Biochemist: How does a nanobody grip helices that mix oily side chains with charged ones? It has to cover the first kind without burying the second unpaired. The target is a DNA-binding helix-turn-helix protein from Amygdalobacter nucleatus, possibly just one domain of it.

Target: MDILQFVDRLNELFRRTQPETELEVERQQAKLPQDKLAKLANISVKTIQQYEQCQKDINQAPVYTLYKLAKVLHCSLEDLIEKVPVVQPGGGK

Starting nanobody: QVQLQESGGGLVQAGDSLRLSCAASGRIHFIYGFGWFRQAPGKEREFVAGISYDGSITHYADFVKGRFTISRDNVKNTVYLQMNSLKPEDTAVYYCAAIRLYFSRGYNWYYIYWGQGTQVTVSS

A model of the two together, with the target as the first chain:
């Protein structure tokens, strides 16, 4: 119970309004706008937006797509995949 | 992706103090809080204390009753647990925890990265 109270306090203080994904983090660390990453990796801007907004599951991306993104971002494929399961909305977790 | 290394455990007598340290490294940009948990033999792991990554809030389990203080060093990415007035009941393996927050599919989720633990033994 105390951990849930602490997490609730953290969420109140640092509440976010948009998805945070590993792809977005790596892109921001590389200081690349989405359109620049898209151009360099030869991937549509829409696809990058969909991955970052969790409209497409990056864990289902073709391996070559992940390879191109990782190459441009100077990271590994493992750095780009989502390790935490996506759970259907069902309450306050 | 997040590595936590605890240190500072040991054998002490009741009434003594100990300071535990936890060094965090790796991909910490999603980490919004740190905590200490403990697990005694035959018991479930239980929350001890938590601190936000910027230090602005702290939270303690009821059994702490002012004896322990959590703090952090922003420069070194290190979290501390100062434990005073130790009791034999405080004997446990103490784990550092890093709390990732993320927003996905309309909800705020959390995940905990764990350290390997450090033993604290308090003899009567």

Structural biologist: Every structure and outcome here is a computed prediction, with no assay behind it. Numbering is sequential along each chain, not by an antibody scheme. Initially, the binder's framework, CDR2 and CDR3 cover target Ile3, Phe6, Leu10 and Phe14, while binder Arg27 and Arg100 pair with acidic side chains.

Biochemist: What does the mutant with Ser56Asp in CDR2 and Leu101His in CDR3 do?

Structural biologist: Predicted affinity falls. Ser56 only grazes target Leu13, whereas Leu101 lies against target Leu10 and Asn11, its backbone hydrogen-bonded to Arg16. The mutant cannot be placed reliably. Either substitution could put an unwelcome polar group beside a leucine.

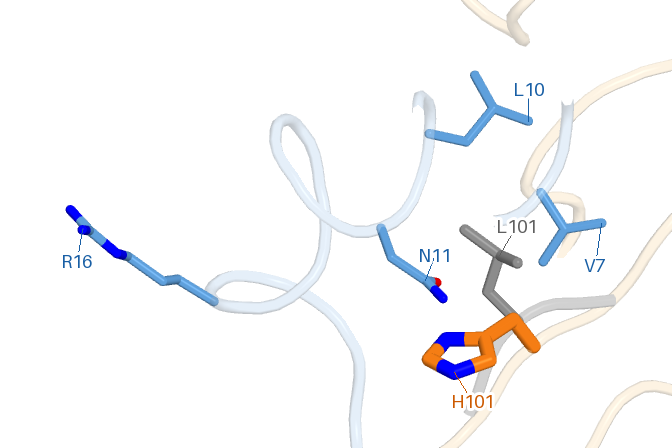
Leu101His near target Val7, Leu10, Asn11 and Arg16, with the old side chain gray, the new one orange and target residues blue. Throughout, dashed lines are the polar contacts of just the one model drawn; the text follows the consensus of the predictions, so the two can differ.

Biochemist: And Gly50Glu in CDR2 with Leu101Ile?

Structural biologist: It is inferior by the score, with an uncertain binding position. Isoleucine keeps position 101 hydrophobic but branches nearer the backbone. Gly50 just reaches target Phe6, where a carboxylate may fit poorly, though the two effects are inseparable.

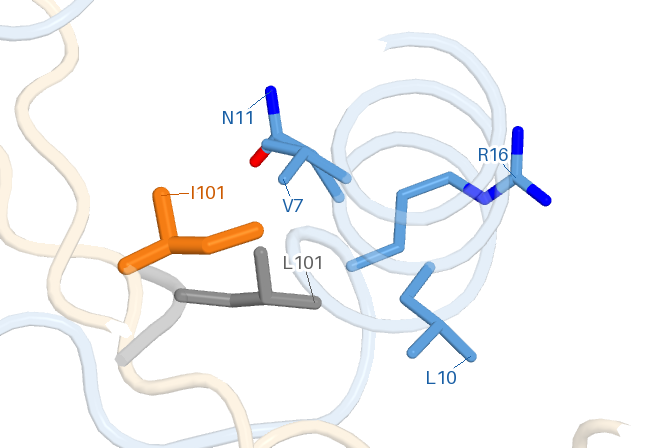
Leu101Ile beside target Val7, Leu10, Asn11 and Arg16.

Biochemist: What about Ile99Thr and Arg105Lys, both in CDR3?

Structural biologist: The predicted effect is negative, and no dependable complex emerges. Arg105 has no regular partner and lysine keeps its charge. Ile99 covers target Phe6 and Leu10, so I suspect the hydroxyl introduced there.

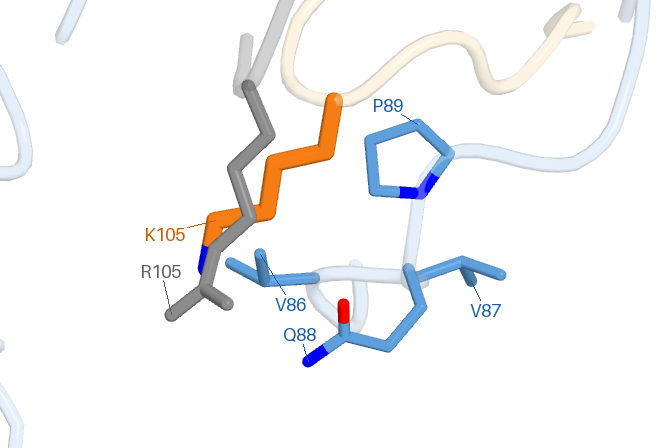
Arg105Lys near target Val86, Val87, Gln88 and Pro89, with the mutant laid onto the earlier pose.

Biochemist: Suppose Gly50Glu comes with Trp109Met in CDR3?

Structural biologist: That is expected to reduce affinity. Trp109 only brushes target Gln88, and the mutant's placement is unresolved. Sharing Gly50Glu with an earlier mutant casts suspicion on the glutamate without isolating it.

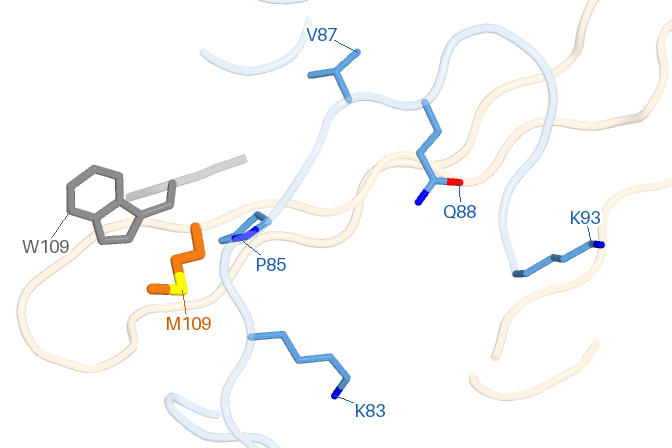
Trp109Met near target Lys83, Pro85, Val87, Gln88 and Lys93.

Biochemist: Ser52Leu alone, in CDR2?

Structural biologist: It is predicted to be damaging. Ser52 rests against target Phe14, seemingly a good neighbor for leucine, yet the mutant has no trustworthy docking position. The larger side chain may lack room.

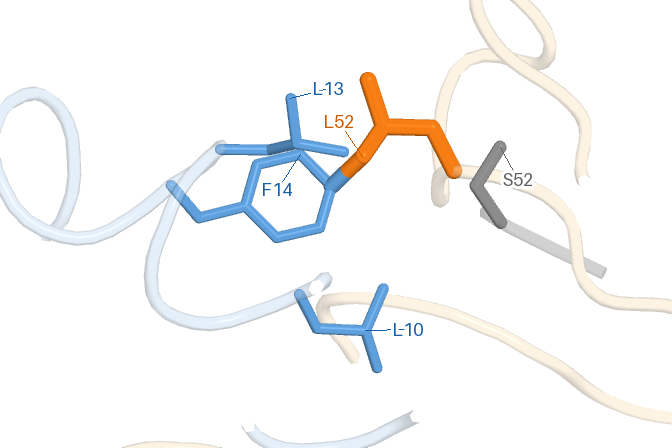
Ser52Leu beside target Leu10, Leu13 and Phe14.

Biochemist: How about Gly50Lys and Tyr53Phe, both in CDR2?

Structural biologist: Predicted affinity falls, and the arrangement becomes uncertain. Tyr53 touches target Phe14, and phenylalanine keeps its ring. Position 50 has now taken either charge with the same result, hinting that long charged side chains fit badly near target Phe6.

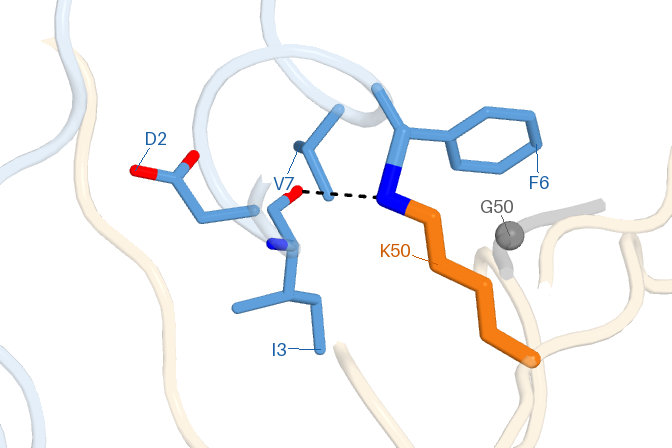
Gly50Lys near target Asp2, Ile3, Phe6 and Val7.

Biochemist: What happens with Tyr110Phe and Tyr111Asp in CDR3?

Structural biologist: The predicted effect is positive, making this the incumbent. Like the tyrosine, Phe110 covers target Leu4 and Val7, a patch that plausibly favors a ring without a hydroxyl. Neither residue at 111 has a regular partner. The binder repositions: Arg27 reaches target Cys75 and the His74 backbone, and His29 hydrogen-bonds to target Glu26, while Phe30 leaves target Glu20 and Val25. Neither substitution can take sole credit.

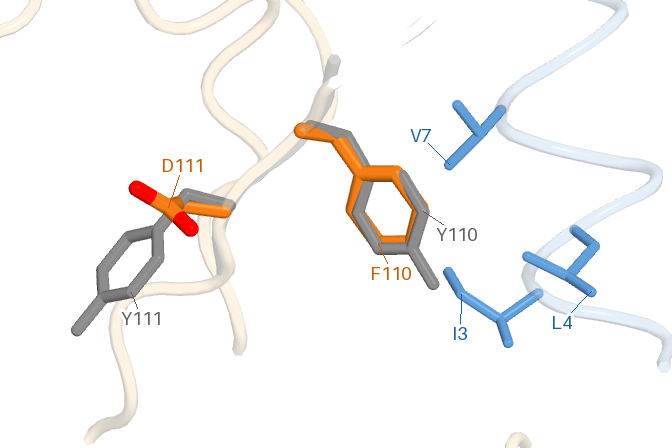
Tyr110Phe and Tyr111Asp with target Ile3, Leu4 and Val7, the old binder laid onto the new pose.

Biochemist: On that background, Arg27Tyr in CDR1 with Tyr107Thr in CDR3?

Structural biologist: It is inferior by the score, and cannot be docked with confidence. Tyrosine cannot replace Arg27's salt bridges to target Glu26 and Asp79. Tyr107 here lies along target Val84 and Pro85, its backbone bonded to Arg15, so shrinking it may also cost something.

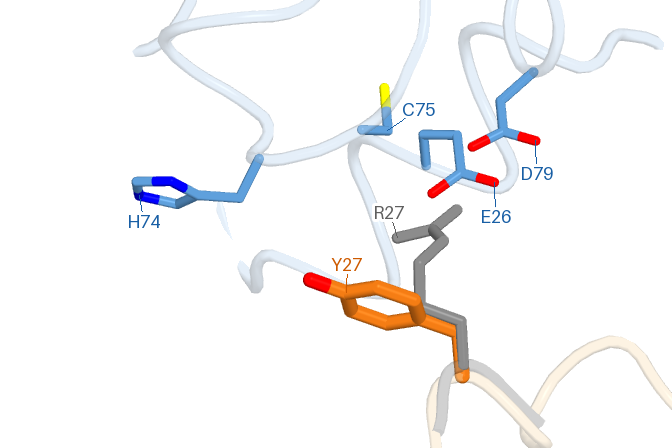
Arg27Tyr near target Glu26, His74, Cys75 and Asp79, with the mutant laid onto the earlier pose.

Biochemist: And Ile31Leu in CDR1 with Ser104Arg in CDR3?

Structural biologist: Predicted affinity rises sharply, and both substitutions join the incumbent. Ile31 makes no consistent contact, but Leu31 nestles against target Phe14, Pro19 and Val25. Ser104 hydrogen-bonds to target Arg15 and Glu82; Arg104 instead forms a salt bridge with Glu82, bonds to the Glu20 backbone and touches Val86. As the binder resettles, its His29 and Phe30 join Leu31's patch, while Arg27 loses target His74, Cys75 and the Asp79 salt bridge. Both hydrophobic burial and the new charge pair could contribute.

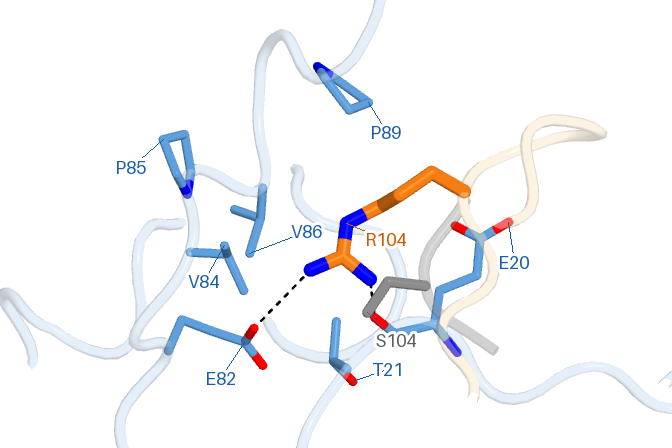
Ser104Arg among target Glu20, Thr21, Glu82, Val84, Pro85, Val86 and Pro89.

Biochemist: What does Ile99Val do alone?

Structural biologist: It is predicted to be advantageous and carries forward. Ile99 presses on target Phe6, while the shorter valine only skims Ile3 and Val7. Binder Phe30 gains a backbone hydrogen bond to target Gln29, although Arg104 loses target Glu20 and Ile112 loses target Ile3. Perhaps less bulk lets the surrounding loops seat better.

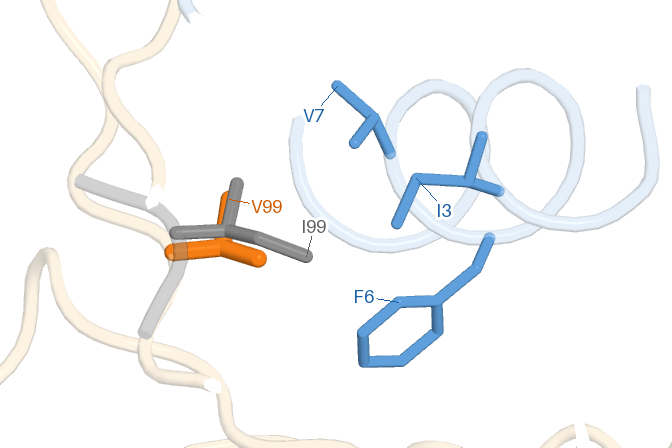
Ile99Val beside target Ile3, Phe6 and Val7.

Biochemist: Then Val99Thr?

Structural biologist: The predicted effect is strongly negative. Thr99 meets target Phe6 and the binder moves. Its Arg27 regains the salt bridge to target Asp79, but Phe30 loses target Phe14 and the Gln29 hydrogen bond. Threonine is about valine's size, so the likely problem is a hydroxyl among hydrocarbons.

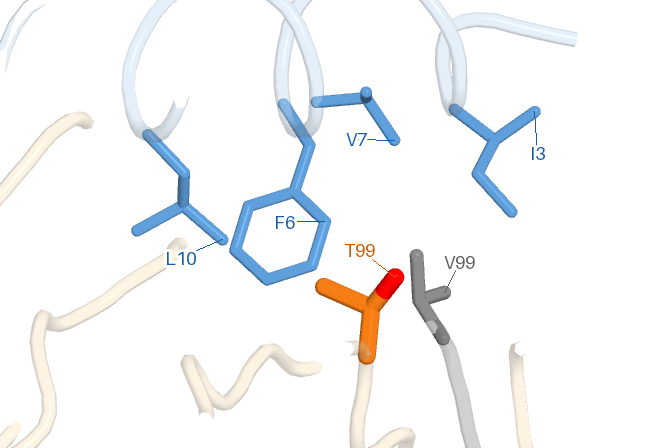
Val99Thr beside target Ile3, Phe6, Val7 and Leu10.

Biochemist: What about Arg27Met with Val99Ile?

Structural biologist: It is far inferior by the score. Arg27 pairs with target Glu26 and touches Asp79, whereas methionine finds no partner. Ile99 returns to target Phe6, and in the altered arrangement binder His29 loses target Val25 and Gln29, and Phe30 loses target Phe14. Isoleucine is already disfavored at 99, so the missing charge may be only part of the cost.

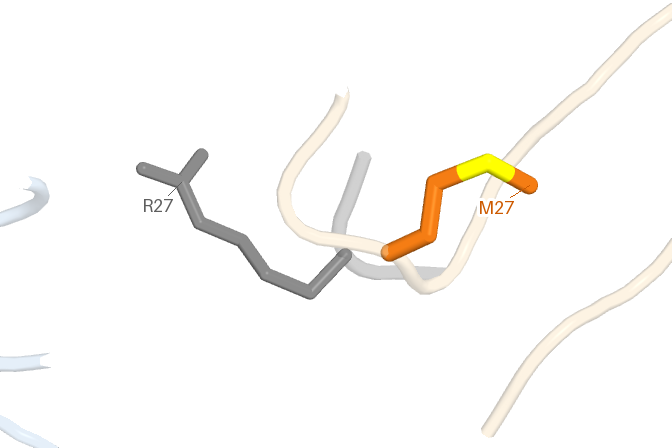
Arg27Met, with the old binder laid onto the new pose and no target residue close enough to draw.

Biochemist: And Arg27Leu with Ile57Leu in CDR2?

Structural biologist: Predicted affinity falls steeply. Leu27 gives up the salt bridge and holds nothing. Ile57 touches target Arg9 and Leu13, but Leu57 keeps only Leu13. The binder slides, and His29 and Phe30 lose those same contacts, suggesting that Arg27 helps hold CDR1 in place.

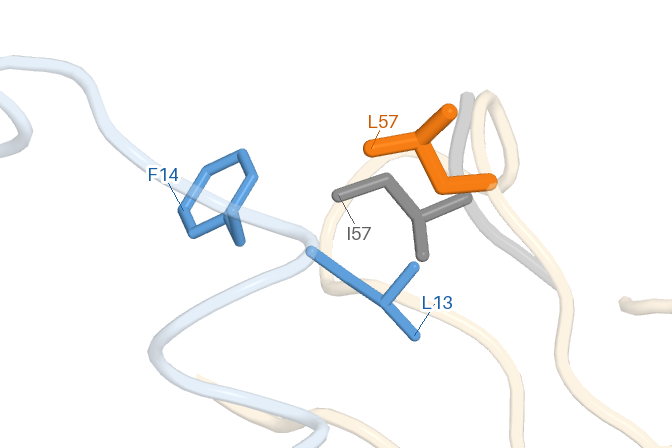
Ile57Leu near target Leu13 and Phe14, with the old binder laid onto the new pose.

Biochemist: How do Phe30Arg and Leu31Asn in CDR1 fare?

Structural biologist: They are predicted to be very damaging, leaving no reliable complex. Phe30 and Leu31 both cover target Phe14, Pro19 and Val25, and Phe30 extends to Gln28 and Gln29. A charge and an amide are presumably poor covers for that largely nonpolar surface.

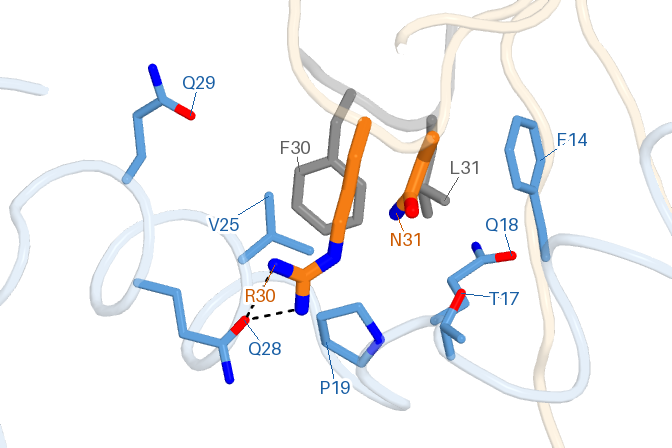
Phe30Arg and Leu31Asn with target Phe14, Thr17, Gln18, Pro19, Val25, Gln28 and Gln29.

Biochemist: Tyr107Arg alone?

Structural biologist: It is predicted to be tolerated, with essentially no change, so the incumbent stands. In the present arrangement neither side chain touches the target consistently, which probably explains the indifference.

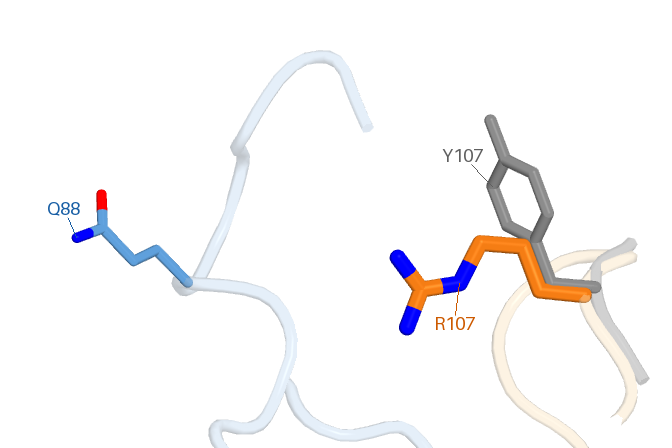
Tyr107Arg near target Gln88.

Biochemist: And Tyr107Met with Ile112Thr, also in CDR3?

Structural biologist: This pair is expected to enhance affinity and becomes the incumbent. Position 107 stays clear of the target. Ile112 has no regular partner, and Thr112 just brushes target Gly91 and Gly92. Such faint contacts do not explain the gain.

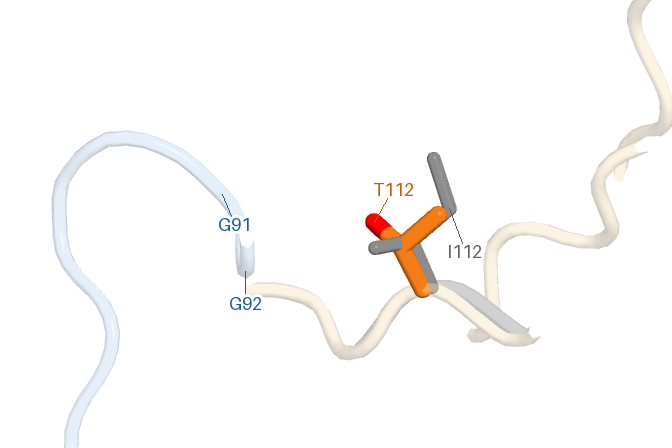
Ile112Thr near target Gly91 and Gly92.

Biochemist: What about Ile57Leu with Arg105Gln?

Structural biologist: Predicted affinity is about level, and neither substitution is kept. Leu57 retains target Arg9 and Leu13 and adds Phe6. Position 105 bonds to target Glu20 through its backbone, which glutamine preserves. Leucine thus seems acceptable at 57, pointing to Arg27Leu as the likelier culprit in the earlier pairing.

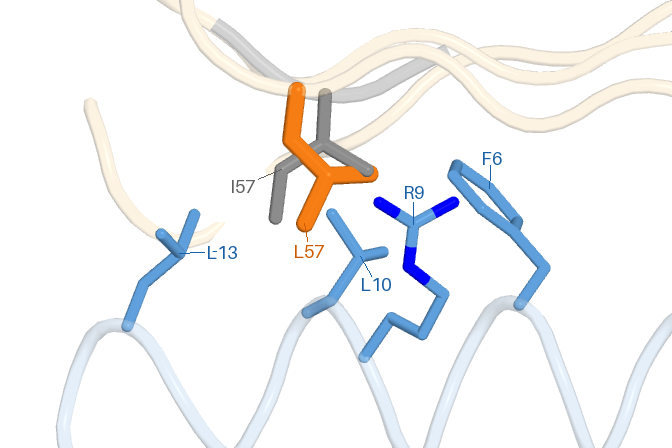
Ile57Leu beside target Phe6, Arg9, Leu10 and Leu13.

Biochemist: And Arg27Ile with Thr112His?

Structural biologist: The pair is expected to reduce affinity greatly, and its placement is uncertain. Isoleucine cannot pair with target Glu26 as Arg27 does, and histidine adds bulk near target Gly91 and Gly92. Every mutant lacking Arg27 loses ground, though each carries a second substitution.

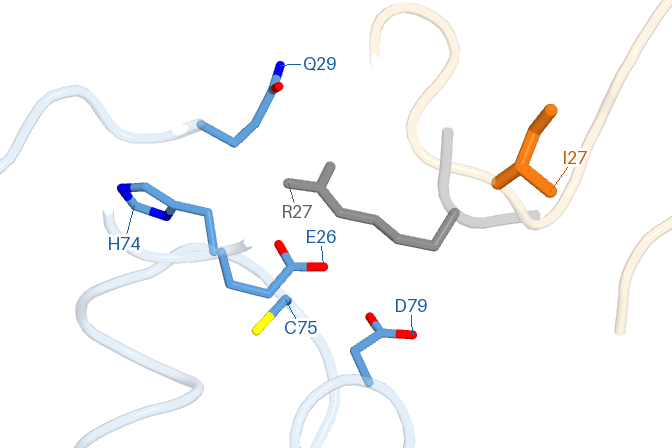
Arg27Ile near target Glu26, Gln29, His74, Cys75 and Asp79, with the mutant laid onto the earlier pose.

Biochemist: Which design is best overall?

Structural biologist: The incumbent carrying Ile31Leu, Ile99Val, Ser104Arg, Tyr107Met, Tyr110Phe, Tyr111Asp and Ile112Thr. It is far superior to the start by the score, and its interface is predicted with confidence.

Final nanobody: QVQLQESGGGLVQAGDSLRLSCAASGRIHFLYGFGWFRQAPGKEREFVAGISYDGSITHYADFVKGRFTISRDNVKNTVYLQMNSLKPEDTAVYYCAAVRLYFRRGMNWFDTYWGQGTQVTVSS

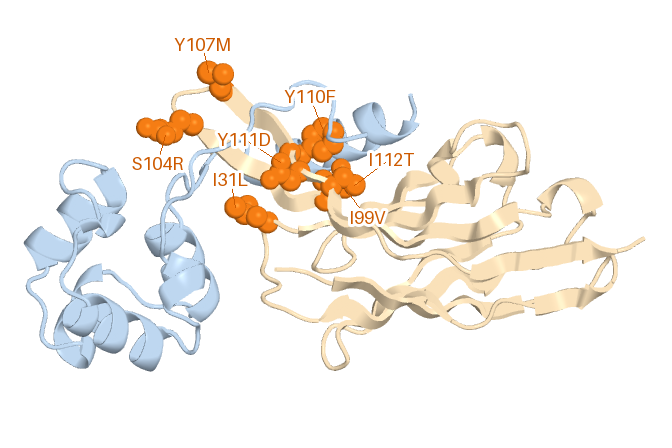
The whole final complex, with the target pale blue, the binder pale orange and side chains that differ from the start as orange spheres.

Biochemist: So what does this target want from a binder?

Structural biologist: The predictions favor hydrophobic cover flanked by charge pairs. In CDR1, that means Phe30 and Leu31 over target Phe14, Pro19 and Val25, with Arg27 pairing with target Glu26. In CDR3, they favor small, nonpolar valine at 99, Leu101 against target Leu10 and Phe14, and Phe110 over target Ile3, Leu4 and Val7. Binder Arg100 pairs with target Glu22, and framework Phe37 and Phe47 cover target Ile3 and Phe6, though none of these is varied. Arg104 arrives with a large predicted gain but is not among the final steady contacts.

Position 57 appears to accept isoleucine or leucine, and 105 and 107 allow some latitude. The predictions disfavor threonine at 99 and, in the starting arrangement, leucine at 52. On the less direct evidence of paired substitutions, they also argue against long charged side chains at 50, polar ones at 30 and 31, replacing Leu101, and removing the positive charge at 27.